Target, S-protein homolog 26 from Arabidopsis thaliana: LSYKHSVWIRNFLHEKNDLIIHCKSTNHDMVYHRLHPTGSYHLLVDDDSDYFWCHLWQGPNFKHHQVFGVNHGDVWEAREDGIYFSQIKYARDLRQHVFMYGWNVPLTLSRASSLGLCCVSLSLLLSSLVLFYFYLVLVLKFIFFIMNFKNLIFICVGIFLFSL

Starting binder, a 70-residue minibinder with three helices: MSDDDPGALKMSRRDALNVFRSLAARASPAVAEVILRAIEEVEASGVSPTEAEVRALFREIKAAERRERR

The two are predicted to dock like this:
């Protein structure tokens, strides 16, 4: 008895637009499907079967598209601004559906993107602290110079008055 | 090597990278490492992976997943 796992793809396009989908594996071609608004597609994947990937098309003349791998327990939602994801156990809680992929873009590794962004932010913070430190040093030297100049004037005036 | 075989599973280099990257992003660290090596090989080669290469990768991923379930 083989185990099967569910993958869902849902059309959440709000402008009465159809979604075209094509899911494949190395062994299976699930053919093209057209999903009308609110429509869903259910892919059953055997536990020992190949991995599947799905290609989605939407928009004017179906020019917006994306391809990505799917795994068991996935729920994917096509929206005009992108493709949203949840695990099947959270499928009814729309607050648990998160943006995952954009249309017409190369997908990136999120871990590398987060590290790159973190490094840029740290560099900017360090540069800002260095500039602030130099500014403080300059202000303190200027204040110290003014105080010394003021003391020098007092000494000169005092000497002058004493000589009289 | 034949990218034009109409009956074979064919993935363009761009599509293959998107599929592999999407799988790696959601995989455990051990499984992701297997996929990242495949991504590096496709990026270095500049050509689409063959069907045999894709099948071999998916077998390796499944083997890694089975090891984790133990």
């Amino acid at each position: 008895l083989s185990y099967k796992h569910s993958v869902w793809i849902r059309n959440f396009l709000h402008e009465k637009n159809d979604l075209i989908i094509h899911c494949k594996s190395t062994n299976h071609d699930m053919v093209y499907h057209r999903l009308h608004p609110t429509g869903s597609y259910h892919l059953l994947v055997d536990d020992d079967s190949d991995y599947f990937w799905c290609h989605l098309w939407q928009g004017p003349n179906f020019k917006h598209h994306q391809v990505f791998g799917v795994n068991h327990g996935d729920v994917w939602e096509a929206r005009e601004d992108g493709i949203y994801f949840s695990q099947i156990k959270y499928a009814r809680d729309l607050r648990q559906h998160v943006f995952m992929y954009g249309w017409n873009v190369p997908l990136t590794l999120s871990r590398a993107s987060s590290l790159g962004l973190c490094c840029v932010s740290l560099s900017l913070l360090l540069s800002s602290l260095v500039l602030f430190y130099f500014y403080l040093v300059l202000v303190l030297k200027f204040i110290f110079f003014i105080m010394n100049f003021k003391n020098l004037i007092f000494i000169c005036v005092g000497i002058f008055l004493f000589s009289l | 090597m034949s990218d034009d075989d109409p009956g074979a599973l064919k993935m363009s280099r761009r599509d293959a990278l998107n599929v592999f990257r999407s799988l790696a992003a959601r995989a455990s660290p051990a499984v992701a490492e297997v996929i990242l090596r495949a991504i590096e090989e496709v990026e270095a080669s500049g050509v689409s992976p063959t069907e045999a290469e894709v099948r071999a990768l998916f077998r390796e991923i499944k083997a890694a997943e089975r090891r984790e379930r133990r």

The site spans target strands carrying Trp53, Gln66 to Gly69 and Asp74, bordered by loops carrying Thr26, Tyr51 and Val105 to Leu109. Binder helix 1 lies across the strands, helix 3 meets target Thr26 and Tyr51, and the binder's N-terminal loop reaches target Trp53.

All structures and binding outcomes here are computed predictions, not measurements. Each step mutates the reference, meaning the best design so far, beginning with the starting binder.

## Step 1: L9H/N18H/R55T

With L9H/N18H/R55T in place, the binder is predicted to fall far below the reference. Binder His9 leaves target Trp53 for the loop around Thr26. His18 loses the asparagine's hydrogen bonds to target Gln66 and the Leu107 backbone, and the short Thr55 loses the arginine's bonds to target Thr26 and Asn27. With several attachments changing together, no single mutation takes the blame.

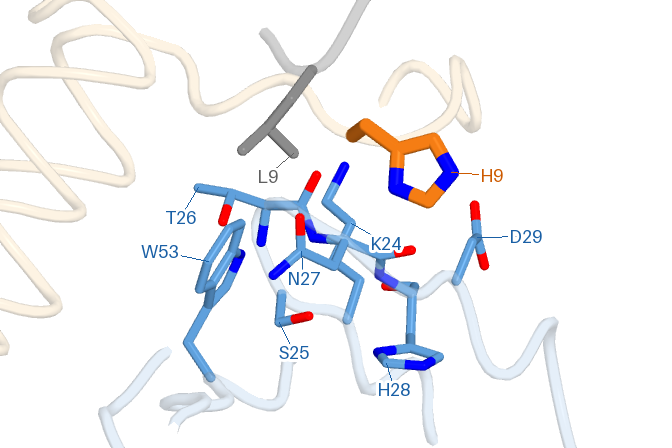
L9H beside target Thr26, Asn27, His28 and Trp53, with the old side chain gray, the new one orange and target residues blue. The close-ups each come from a single predicted structure, whose polar contacts are dashed; the discussion ignores those that don't recur across predictions.

## Step 2: L9M/V19W

With L9M/V19W, the modelled binder appears to underperform the reference. Binder Val19 fits against target Trp53, Val67 and Phe68, whereas Trp19 meets target Ile20, Trp57 and Phe62 in a different pose. The indole is plausibly too large for the original space, though Met9 may also contribute.

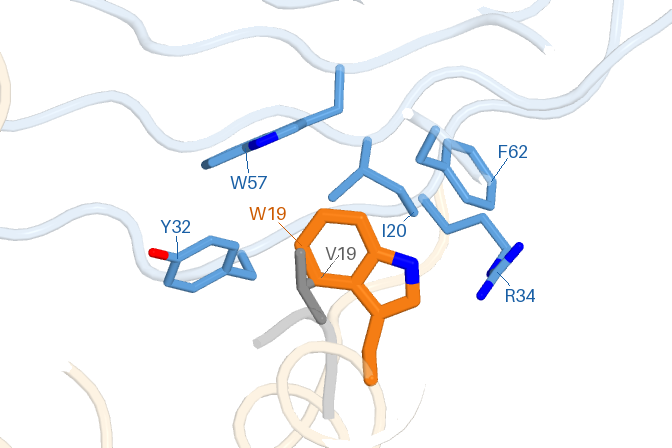
V19W near target Ile20, Trp57 and Phe62, with the old binder laid onto the new pose.

## Step 3: M11L/F58M/E65L

M11L/F58M/E65L is predicted to be binding-neutral and is not kept. Binder Leu11 and Met58 still cover target Trp53, although Met58 no longer reaches Tyr51. Leu65 gives up a hydrogen bond to that target tyrosine but stays against it. Retained nonpolar contact may explain the tolerance.

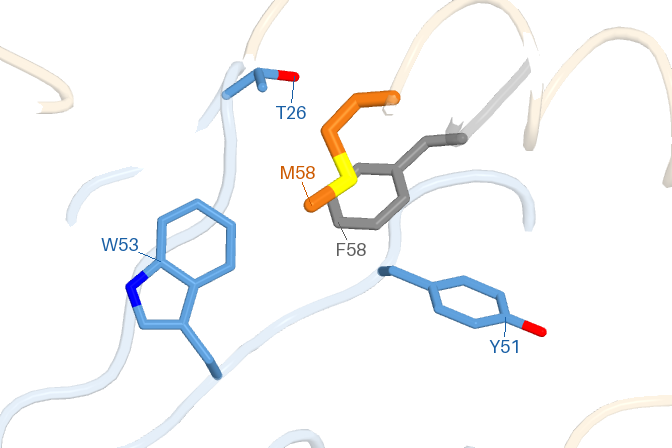
F58M beside target Thr26, Tyr51 and Trp53.

## Step 4: L9I/R14I/V54S

In the presence of L9I/R14I/V54S, predicted binding is greatly diminished. The binder docks differently, with position 9 moving from target Thr26 and Trp53 to Arg34 and His36. Binder Arg14 and Val54 only graze the target in the reference, so the contacts say little about why the pose changes.

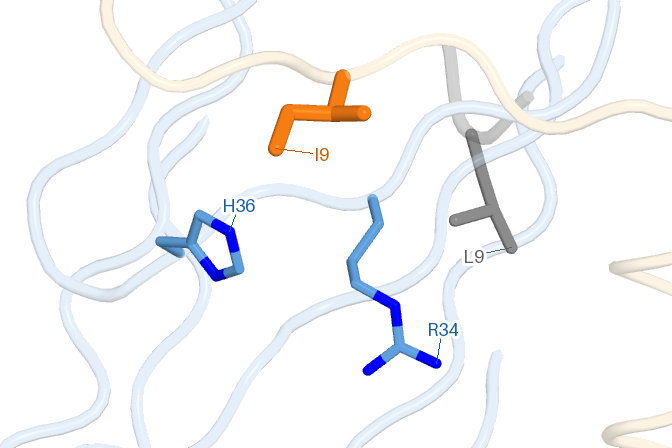
L9I near target Arg34 and His36, with the old binder laid onto the new pose.

## Step 5: L9K/N18Q/R66H

With L9K/N18Q/R66H in place, the binder is predicted to match the reference, which stays. In a shifted pose, binder Lys9 trades target Thr26 and Trp53 for His55, so the leucine's contacts seem replaceable. Gln18 preserves the amide group and its hydrogen bond to target Gln66, while His66 makes no lasting contact.

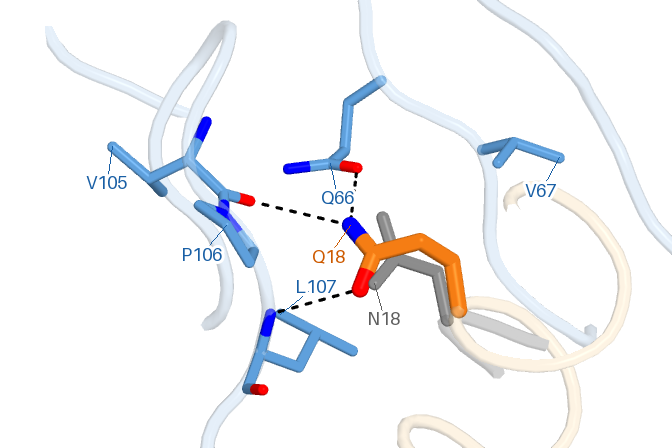
N18Q beside target Gln66, Val67 and Val105 to Leu107.

## Step 6: L9F/M11L/I35F

With L9F/M11L/I35F, the modelled binder appears to outbind the reference and replaces it. Binder Phe9 and Leu11 keep their predecessors' partners, and a phenyl ring may suit the flat indole of target Trp53. Phe35, in binder helix 2, has no persistent target contact but could act through the core. Since M11L also appears in neutral step 3, the phenylalanines are likelier contributors, but neither is isolated.

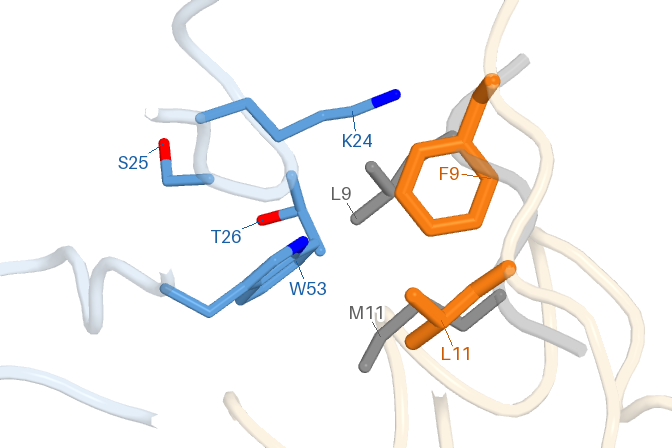
L9F and M11L beside target Lys24, Thr26 and Trp53.

## Step 7: K10W/A25L/R26T

K10W/A25L/R26T is a predicted loss for binding. Arg26, in binder helix 1, forms a salt bridge with target Asp74 and rests against Phe85. The short, uncharged threonine only hydrogen-bonds to target Asn71, and the pose shifts. Losing the charge pair probably outweighs the added contacts of binder Trp10 with target Lys24 and of binder Leu25 with target Met100 and Leu109.

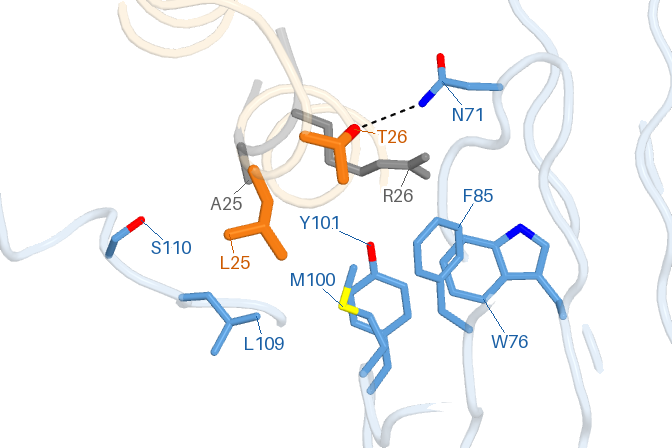
R26T and A25L near target Asn71, Phe85, Met100 and Leu109.

## Step 8: N18Q/S22T/A25Q

In the presence of N18Q/S22T/A25Q, computed binding appears unaffected, and the reference stands. Along binder helix 1, Gln18 still bonds to target Gln66, and Thr22 keeps the serine's bond to the target Gly69 backbone. Gln25 adds a hydrogen bond to target Tyr101. The pose shifts and binder Val19 loses target Val67, so gains and losses may cancel.

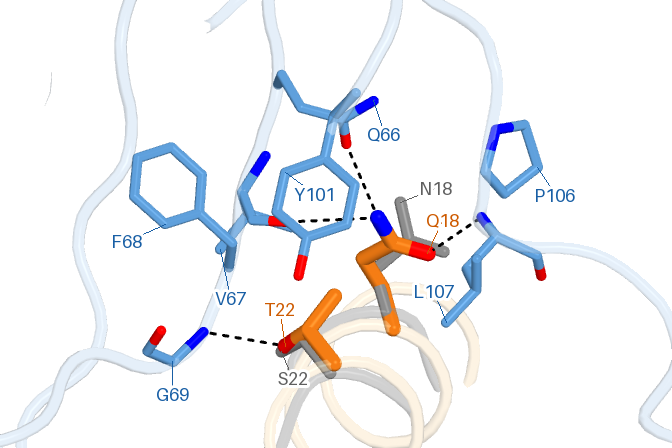
N18Q and S22T near target Gln66, Phe68, Gly69 and Tyr101.

## Step 9: L11M/N18Q/A25R

With L11M/N18Q/A25R in place, the binder is expected to equal the reference and is set aside. Met11 and Gln18 are conservative changes that keep their main partners. Binder Arg25 extends to target Leu107 and Leu109, but this reach beyond alanine brings no net benefit.

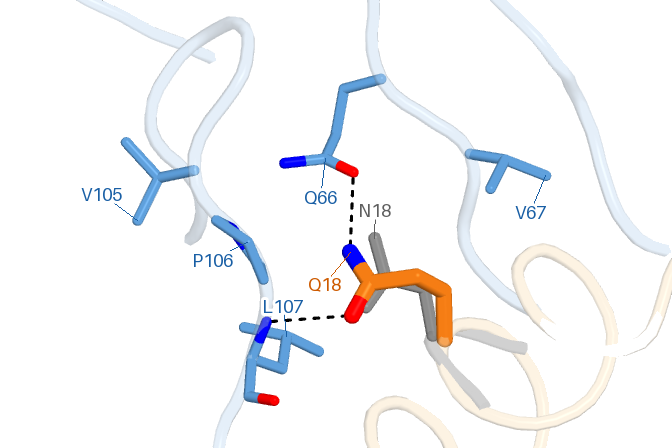
N18Q beside target Gln66, Val67, Pro106 and Leu107.

## Step 10: L23F/I61A

With L23F/I61A, the modelled binder appears to slightly outbind the reference and takes its place. Both positions touch target Tyr51 before and after, one from helix 1 and the other from helix 3. Binder Phe35 and Lys62 now join them. The smaller Ala61 may make room for Phe23, giving the tyrosine more aromatic surroundings.

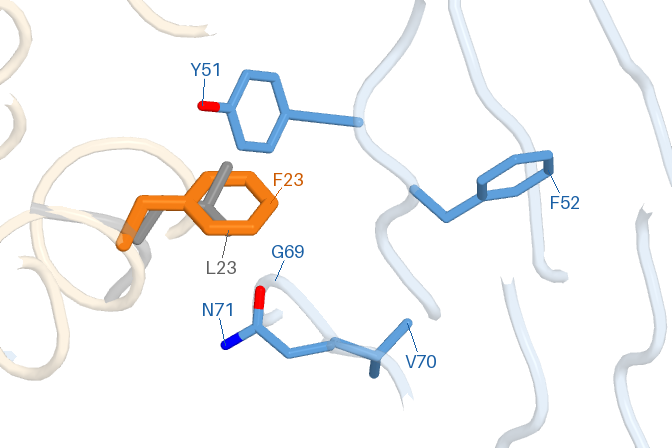
L23F beside target Tyr51, Phe52 and Gly69.

## Step 11: N18Q/S22T/S48G

N18Q/S22T/S48G is computed to be binding-neutral and is not carried forward. Binder Gln18 and Thr22 preserve the amide and hydroxyl chemistry facing target Gln66 and Gly69, which probably explains the tie. Gly48 sits in a binder loop outside the interface.

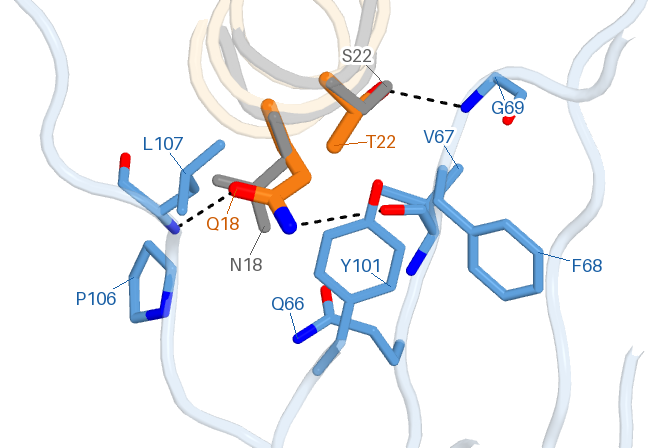
N18Q and S22T near target Gln66 to Gly69 and Tyr101.

## Step 12: N18I/E65A/R66N

In the presence of N18I/E65A/R66N, predicted binding is diminished. The nonpolar binder Ile18 loses all contact with target Gln66, along with bonds to the Val105 and Leu107 backbone. In binder helix 3, Ala65 drops the hydrogen bond to target Tyr51, and Asn66 stays clear of the target. Loosening both sides of the interface at once may account for the decline.

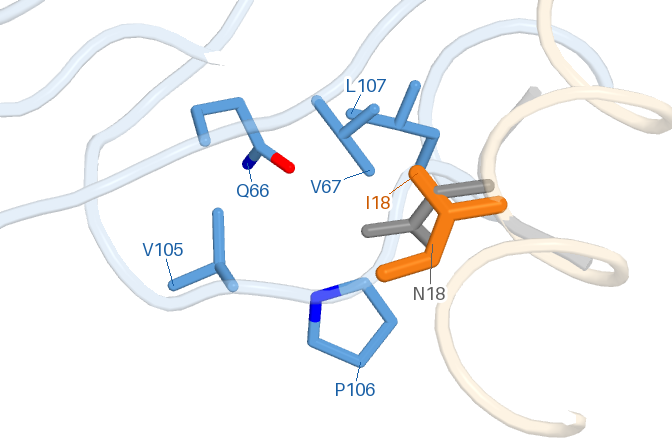
N18I beside target Gln66, Val67, Val105 and Leu107.

## Step 13: K10G/V54I/A64V

With K10G/V54I/A64V in place, the binder is predicted to outperform the reference, and all three mutations carry forward. Their own contacts do not explain this: Gly10 and Ile54 only brush the target, and Val64 does not engage it. Binder Phe9 gains a backbone hydrogen bond to target Lys24, so the neighboring glycine may help the loop settle, though it is not tested alone.

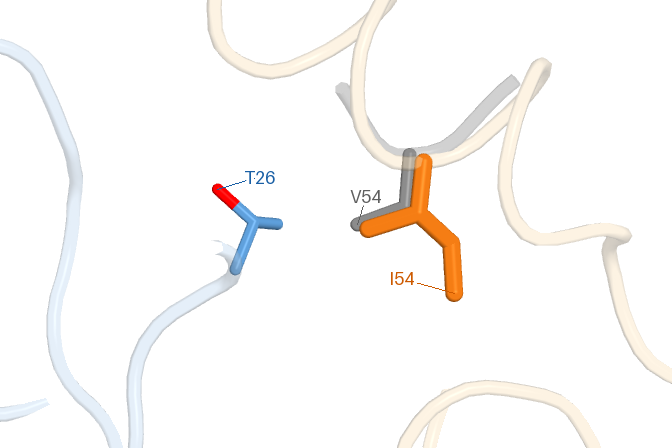
V54I near target Thr26.

## Step 14: L11I/R21V

With L11I/R21V, the modelled binder appears to match the reference, which is retained. Binder Ile11 still meets target Trp53. Val21, in helix 1, keeps the arginine's contacts with target Leu107 and Leu109 and adds Thr108, suggesting that hydrocarbon surface matters more than charge here.

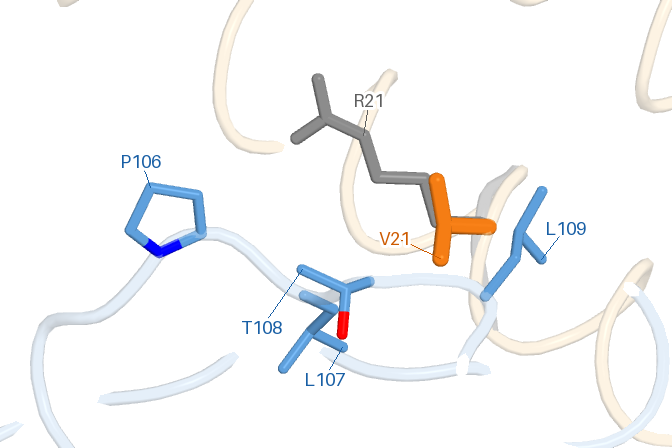
R21V beside target Leu107, Thr108 and Leu109.

## Step 15: L11M/N18Q/A61V

L11M/N18Q/A61V is neutral for predicted binding, leaving the reference unchanged. Binder Met11 and Gln18 again hold target Trp53 and Gln66, respectively. Val61 remains against target Tyr51 while binder Phe35 loses it, perhaps an even exchange of nonpolar surface.

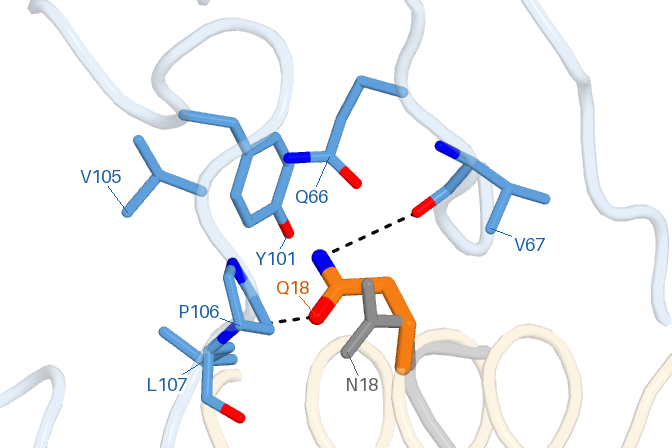
N18Q beside target Gln66, Val67 and Leu107.

## Step 16: L11T/N18Q/A25Q

In the presence of L11T/N18Q/A25Q, modelled binding appears unaffected, and the mutations are dropped. The smaller, polar Thr11 largely withdraws from target Trp53, while binder Gln18 keeps target Gln66 and binder Gln25 reaches target Leu107. Either position 11 contributes little or the new contacts compensate.

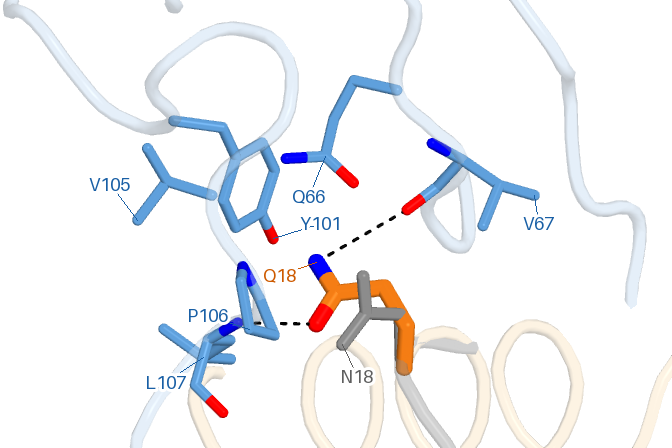
N18Q near target Gln66, Val67, Tyr101 and Leu107.

## Step 17: N18W/I54Y/R66N

With N18W/I54Y/R66N in place, the binder is predicted to tie with the reference, which stays. Binder Trp18 loses the asparagine's hydrogen bonds but spreads over target Gln66, Val67 and Val105 to Leu107. Broad coverage may substitute for those bonds in a way the smaller isoleucine cannot. Binder Tyr54 remains peripheral, and Asn66 gives up a bond to the target Asp48 backbone.

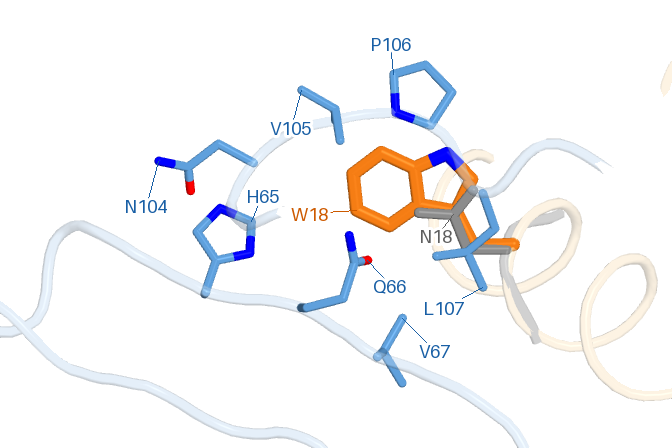
N18W beside target Gln66, Val67 and Val105 to Leu107.

## Step 18: F9Y/L36S

With F9Y/L36S, the modelled binder appears level with the reference and does not replace it. Binder Tyr9 keeps the aromatic ring and its predecessor's contacts with target Lys24, Thr26 and Trp53. Ser36, in helix 2, nearly loses target Leu109, suggesting that this contact is secondary.

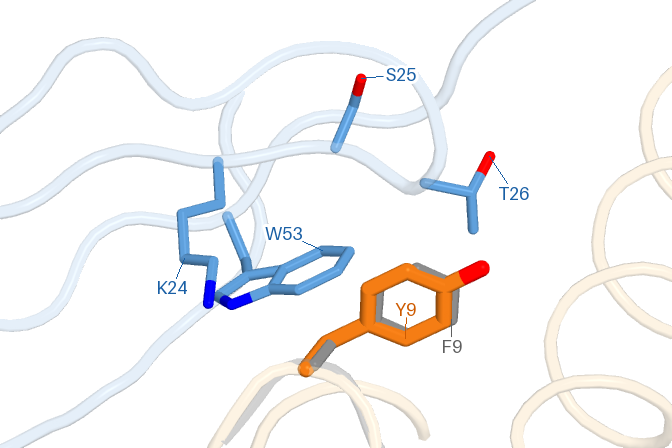
F9Y beside target Lys24, Thr26 and Trp53.

## The resulting design

The best design is that of step 13, carrying L9F/K10G/M11L/L23F/I35F/V54I/I61A/A64V. It is predicted to bind far better than the starting binder, with a confidently modelled interface.

Its sequence: MSDDDPGAFGLSRRDALNVFRSFAARASPAVAEVFLRAIEEVEASGVSPTEAEIRALFREAKAVERRERR

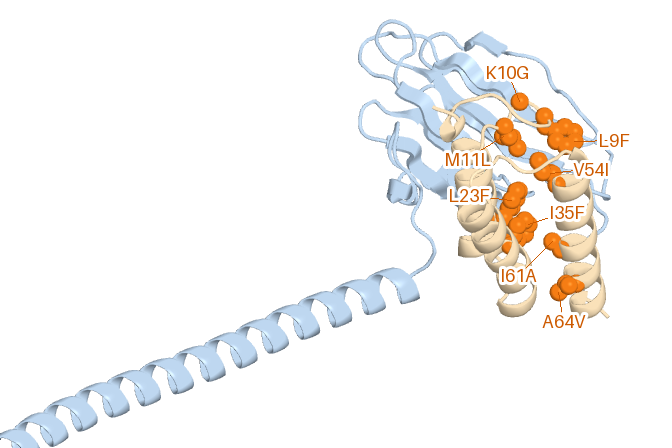
The whole final complex, target pale blue and binder pale orange, with side chains that differ from the start as orange spheres.

## What the target wants

Because mutations come in groups, individual preferences are inferences. The predictions favor nonpolar cover for target Trp53 and Tyr51. Around the tryptophan, that means an aromatic at binder position 9, a compact valine at 19 and phenylalanine or methionine at 58, with a flexible glycine at 10 possibly helping. Around the tyrosine, it means phenylalanines at 23 and 35 with a small residue at 61.

They also favor an amide or a broad tryptophan at binder position 18 to engage target Gln66, and a small hydroxyl side chain at 22 facing target Gly69. Arginine is favored at 26 for target Asp74, and at 55 for target Thr26 and Asn27. Binder positions 11, 21 and 36 are more forgiving.

The changes to avoid, on these predictions, are a bulky residue at 19, threonine in place of the arginine at 26 or 55, and histidine or isoleucine at 18. Histidine, methionine and isoleucine at 9 also warrant caution, since each occurs only in a variant predicted to bind more weakly.